Researcher: A phenylalanine on a beta strand sits at the heart of this site, in a bacterial VOC domain-containing protein.

The target sequence is MTSPKATLKNAWPYQQDRMNLPVADLDAALPFYETTLGFQLVSRHDTLPKSATIARDGLTLGLAENGGDPEQDGCFFEVDNVVNAFAELQANGLPLEQPGFSMQQHGDVRWKVFFVVAPDGLCYCYGERQA

The starting 76-residue minibinder is NEELELIIEANRLIALAERVLRKYKDPEFRKTAEMYLRALQEILENPDRSVEEVYEALRELQEYLMAALEKFERRR

Computed backbone of the complex, before any changes:
């Protein structure tokens, strides 16, 4: 059997534009997304500002050297199975010192979440709605 | 969707808090920031909390973090 895998269902940016997520060095940032987070590179522009479009599971993100602050940005990813998502990322090389799971109540819906900090400072929340 | 906007904002602030805690090592800052972060996380885990309690916890964490960042960033 292959390692556990999750499916991204939704991606909601903390700021307004998931197609314009700030990175300081695109070339340094991309390997984490391709290797650890499992995105595929769709396209890139190597002229100023450098940018790339990446995708998985029918969802797209844009990374750009746009002068924004990675510490203020990122995405909330909804996944089909947050335990499988965590295991998938660990199998892909996610460092052991990431925070573990926490539970959140939002309205009548309970969520199980974990957080991942990318090397360029962007932080992603992975969450699954609980039955 | 107002529920989704609240989820996104809550998780943005948690992510910011964890990043600022990794960046700045001042013990009193870390103790206080962790206190506010934990208070927000505890309210988010409580199914009986009110929306007003969530907003208050978010506001307190945000105000503390922004004040701390202004202090630390001015010295740089």

How do they meet?

Modeller: All structures and outcomes here are computed, not measured, with changes in binding inferred from how a model rates each predicted interface. The binder's first helix crosses target Trp12, Tyr14, Phe76 and that phenylalanine, Phe115. The end of its second helix meets the target strand around Gln105.

Researcher: What does R12K+E18K do in the first round?

Modeller: It ranks level with the start, which remains the template, the best design so far. On the first helix, Lys12 rests against target Tyr14 as arginine does, while Lys18 makes fuller contact with target Phe115 than glutamate. That added contact brings no net gain.

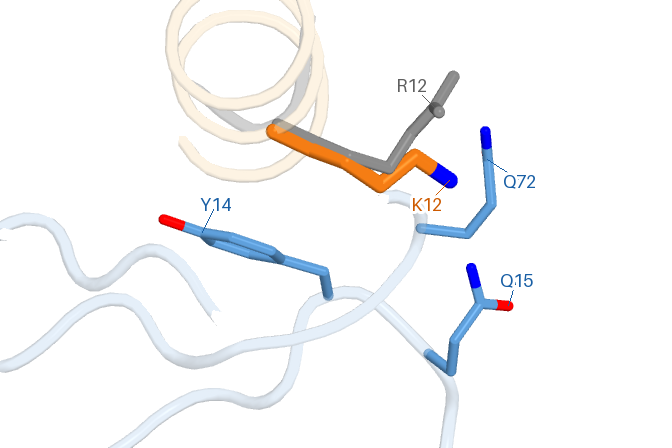
R12K is shown near target Tyr14, Gln15 and Gln72, with the old side chain gray, the new one orange and target residues blue. The close-ups each come from a single predicted structure, whose polar contacts are dashed; the description keeps to bonds found in a majority of the models.

Researcher: And A10G+R12L?

Modeller: It ranks far worse. In the template, binder Ala10 grazes target His106 and Arg12 lies against target Tyr14, but the variant cannot be placed reliably enough to compare contacts. Glycine may loosen the helix, though either mutation could be responsible.

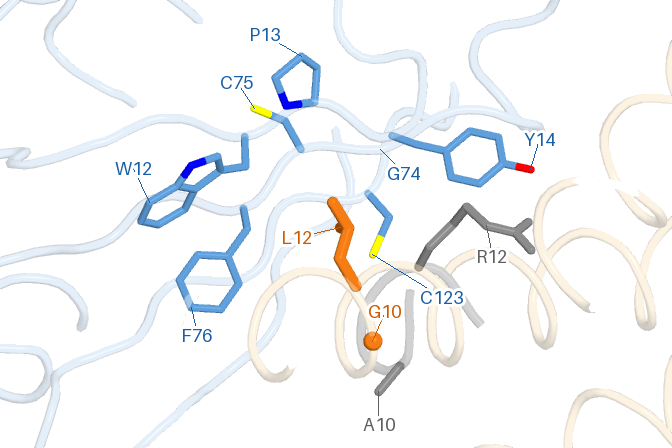
A10G+R12L is shown with target residues including Trp12, Tyr14 and Phe76.

Researcher: What about E18L alone?

Modeller: This is predicted to boost binding and becomes the template. Where glutamate only skims target Phe115, Leu18 packs against it. Binder Ala15 also gains contact with target Tyr14, and binder Arg22 with target Val117. Since lysine reaches Phe115 too, the likely advantage is covering the ring with an uncharged, hydrophobic side chain.

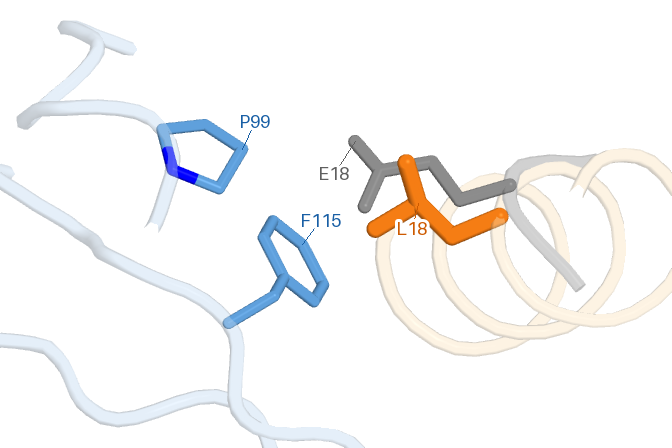
E18L is shown beside target Pro99 and Phe115.

Researcher: How does A15L+E45S+N46D fare?

Modeller: Predicted binding diminishes sharply. Binder Ala15 already nestles among target Tyr14, Phe115 and Cys123. Leucine adds target Tyr124, but binder Leu16 and Arg22 lose their packing, suggesting that its bulk displaces the helix. On the second helix, Ser45 loses glutamate's contact with target Met103 and the backbone hydrogen bond to target Arg110, while loop position 46 stays peripheral. The blame could be shared.

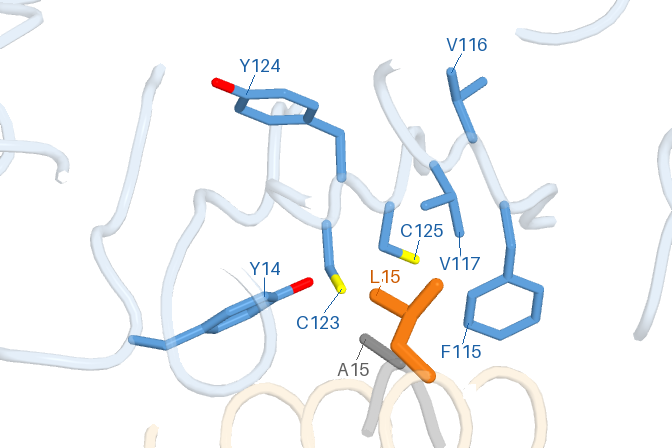
A15L is shown among target residues including Tyr14, Phe115, Cys123 and Tyr124.

Researcher: What happens with L4V+N11K?

Modeller: The ranking hardly moves and the template stays, although the binder adopts another pose. Val4 gives up leucine's contact with target Trp12. Asn11's hydrogen bond to target Gln104 and packing against Phe115 and Cys125 give way to a backbone hydrogen bond from Lys11 to target Asn20. Similar rankings can hide different interfaces.

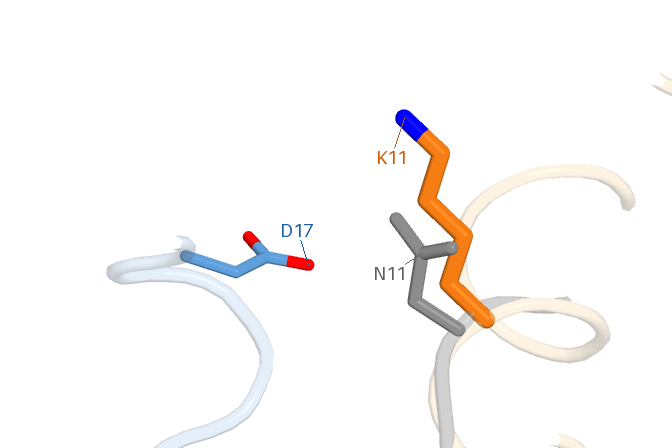
N11K is shown near target Asp17, with the old binder laid onto the new pose.

Researcher: And R12T?

Modeller: It ranks much worse. Threonine keeps arginine's contact with target Tyr14, while binder Leu16 loses target Glu71. A beta-branched side chain may sit awkwardly in this helix, but the contacts do not explain so large a drop.

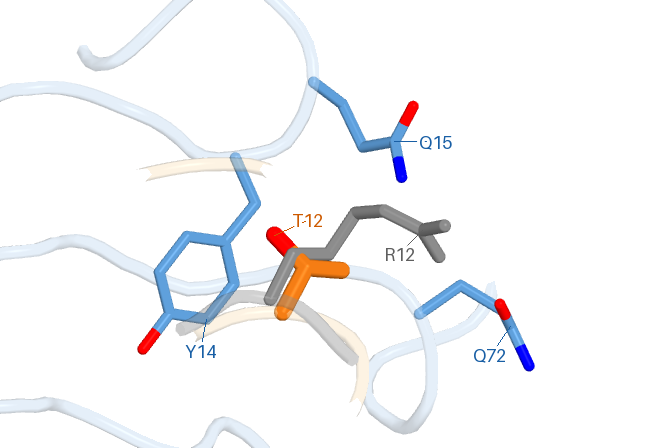
R12T is shown with target Tyr14, Gln15 and Gln72.

Researcher: What does R12E+Q41K give?

Modeller: The pair is predicted to diminish binding. Glu12 keeps target Tyr14 and adds a hydrogen bond to Gln15. Target Glu71 gains a salt bridge with binder Arg19 but loses binder Leu16. Position 41, on the second helix, merely brushes target Ser102 instead of Met103. Extra polar contacts do not guarantee a better design.

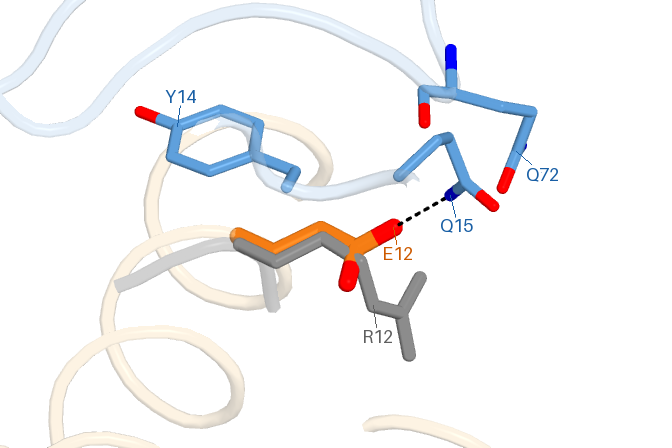
R12E is shown with target Tyr14, Gln15 and Gln72.

Researcher: How about R12K+R19A+L44I?

Modeller: That ranks worse. Lys12 and Ile44 preserve their predecessors' contacts. Ala19, on the first helix, loses arginine's hydrogen bonds to the target backbone at Pro70 and Gly121 and its packing against Val117 and Cys123. Binder Ala15 also leaves target Phe115. These losses plausibly matter, but no mutation is isolated.

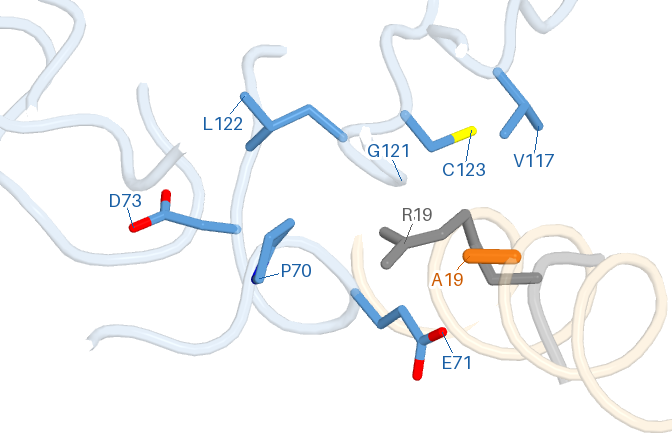
R19A is shown with target residues including Pro70, Glu71, Val117 and Gly121.

Researcher: And I7L+R12G?

Modeller: It ranks better, and both mutations enter the template. Leu7 occupies isoleucine's place among target Phe76, His106 and Trp111, while Gly12 all but abandons target Tyr14. Binder Glu3 gains target Gly107, and binder Asn11 gains target Phe76. Leucine may fit the aromatic cluster better, or removing the side chain at 12 may let the helix settle, despite glycine's usual cost in helices.

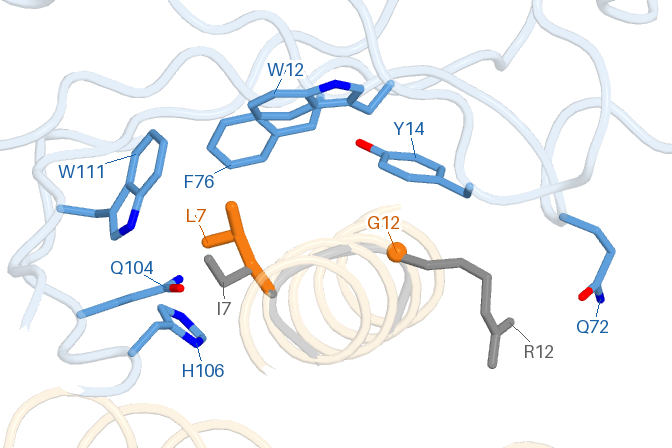
I7L+R12G is shown with target residues including Tyr14, Phe76, His106 and Trp111.

Researcher: What does L16F change?

Modeller: Predicted binding is essentially unchanged, so leucine stays. This first-helix position touches target Glu71, and phenylalanine adds Gln72. Such a polar loop probably offers an aromatic ring little reward.

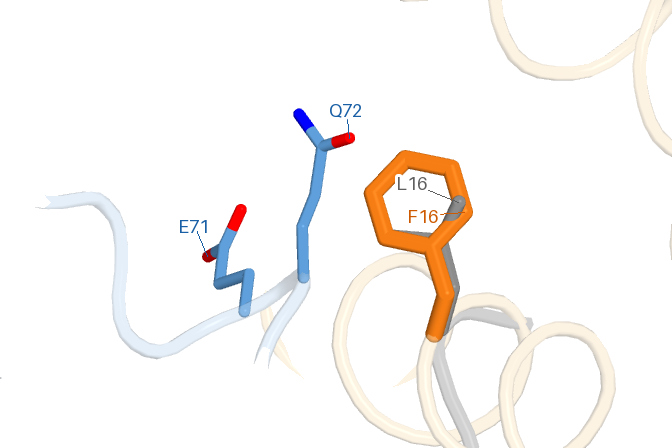
L16F is shown beside target Glu71 and Gln72.

Researcher: And L6V+R19A+E45A?

Modeller: It roughly ties with the template and is not kept. Position 6 still only grazes target His106. Ala19 keeps target Glu71 but sheds arginine's hydrogen bonds and other packing. Ala45 loses target Met103 while retaining the backbone bond to Arg110. Arg19 thus looks dispensable in this background.

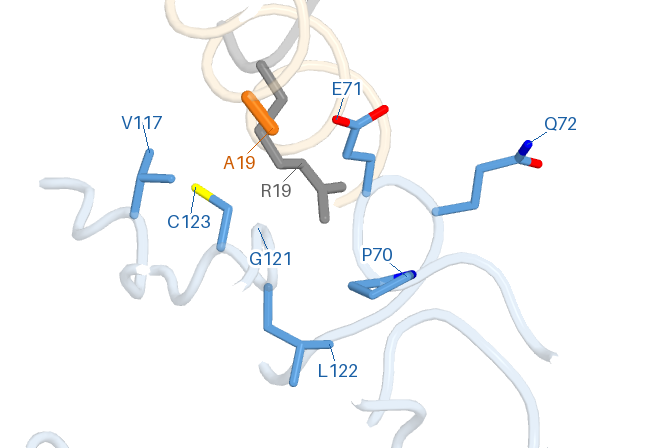
R19A is shown with target residues including Glu71, Val117 and Gly121.

Researcher: How does E3D+R19S+R22Q do?

Modeller: Together they are predicted to boost binding, making a new template. Along the first helix, Asp3 contacts target His106 instead of Gly107, and Gln22 keeps arginine's contact with target Val117. Ser19 retains only the packing against target Glu71 and the hydrogen bond to the Gly121 backbone. Shorter polar side chains may cost less to immobilize, but none earns individual credit.

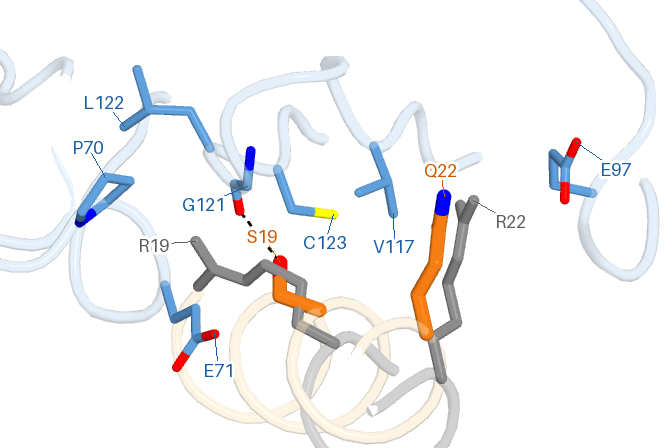
R19S+R22Q is shown with target residues including Glu71, Val117 and Gly121.

Researcher: What about E34Q+E45A?

Modeller: The ranking holds steady, and neither is carried forward. On the second helix, position 34 has no lasting target contact either way. Ala45 again loses target Met103 but keeps the backbone bond to Arg110, suggesting that the glutamate side chain contributes little.

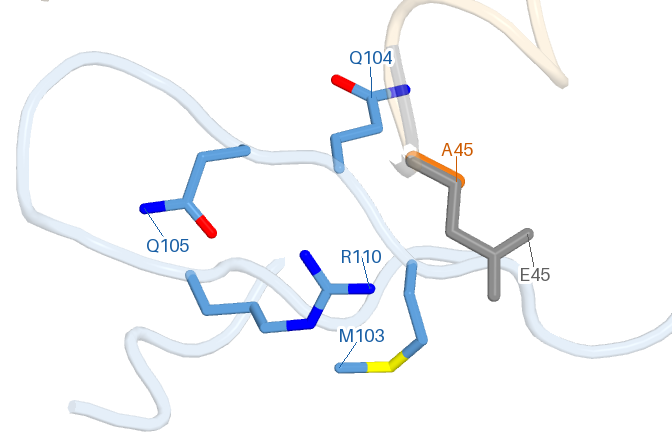
E45A is shown with target Met103, Gln104, Gln105 and Arg110.

Researcher: And L6F+I14F+R49G?

Modeller: This combination ranks worse. Phe6 makes fuller contact with target His106, and Phe14 replaces isoleucine against target Phe115. In the binder's loop, Gly49 loses arginine's hydrogen bond to the backbone of target Gln105. That loss, or crowding at 14, may outweigh new contacts elsewhere with target Glu71 and Met103.

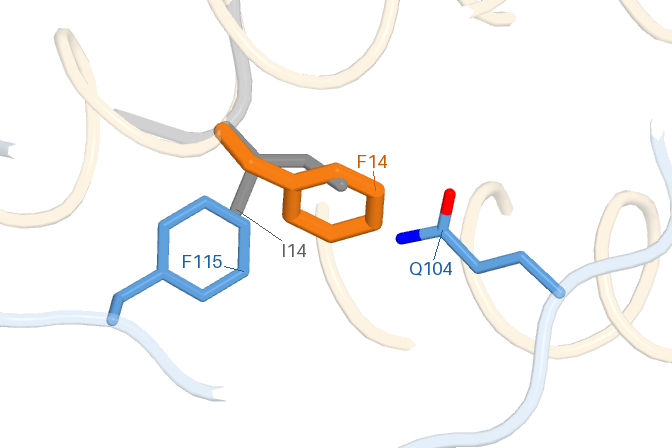
I14F is shown beside target Gln104 and Phe115.

Researcher: What comes of L6F+Q22L+L44E?

Modeller: It is predicted to diminish binding greatly. Target His106 gains binder Phe6 but loses binder Asp3, and Leu22 keeps target Val117. Glu44 preserves leucine's packing against target Gln104 and its backbone pairing with Gln105. Partly burying a charge there could be costly, although Phe6, present in both this round and the previous one, is also suspect.

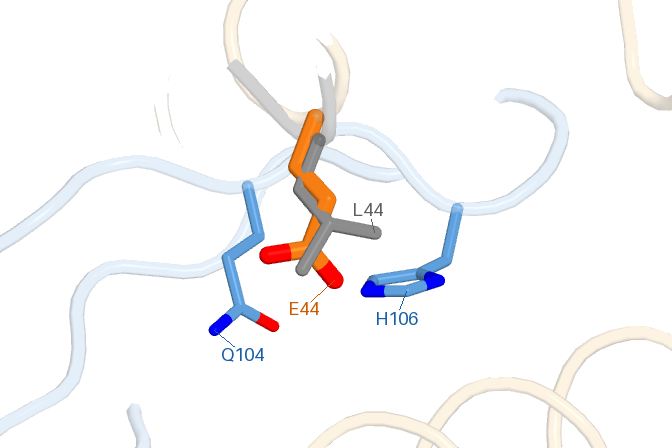
L44E is shown with target Gln104 and His106.

Researcher: And T32R?

Modeller: It ranks about the same, leaving the template in place. Neither threonine nor arginine at this second-helix position makes sustained contact with the target.

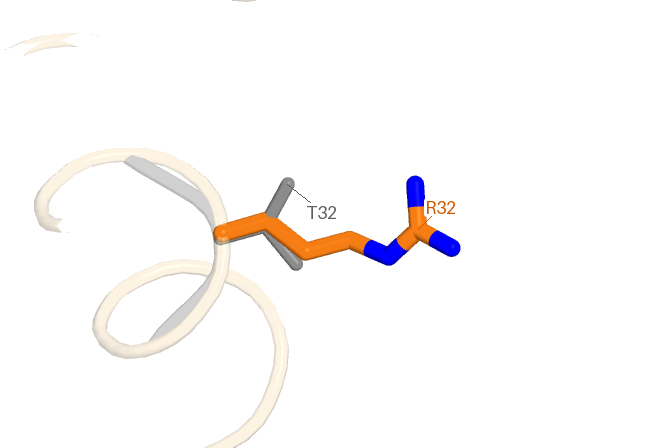
T32R is shown with no target residue close enough to draw.

Researcher: Which design is best overall?

Modeller: The one from round twelve, carrying E3D+I7L+R12G+E18L+R19S+R22Q. It ranks far better than the start, with a confidently predicted interface.

Its sequence is NEDLELLIEANGLIALALSVLQKYKDPEFRKTAEMYLRALQEILENPDRSVEEVYEALRELQEYLMAALEKFERRR

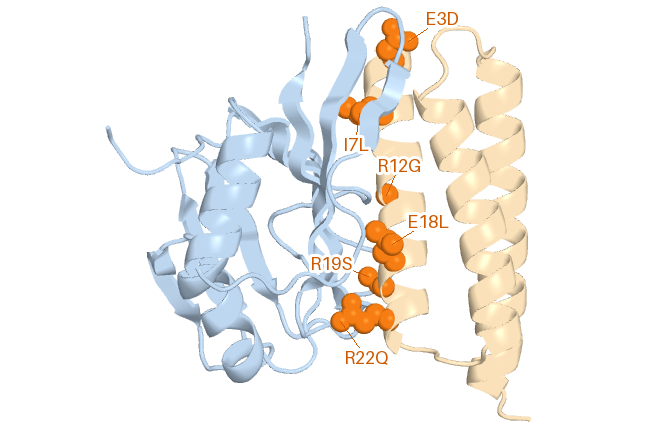
The final complex is shown with the target pale blue, the binder pale orange and side chains that differ from the start as orange spheres.

Researcher: So what does this target want from a binder?

Modeller: The predictions favor a hydrophobic helix face over the target's aromatic residues. Binder Leu4 and Ile8 cover Trp12, Leu7 meets Phe76 and Trp111, and Ile14 and Leu18 cover Phe115, with Leu18 the only gain traced to a single mutation. Small Ala15 fits within this face, and Asn11 hydrogen bonds to target Gln104.

At the edges, the favored design is largely polar: binder Asp3 meets target His106, Ser19 bonds to Gly121, Gln22 touches Val117, and Lys23 forms a salt bridge with Glu71. Binder Leu44, Glu45 and Arg49 hold target Gln105 and Arg110 through hydrogen bonds involving the backbone.

The predictions disfavor threonine at binder position 12. Less certainly, since they appear only in combinations, they also argue against glycine at 10 or 49, leucine or glutamate at 12, extra bulk at 6, 14 or 15, and a negative charge at 44.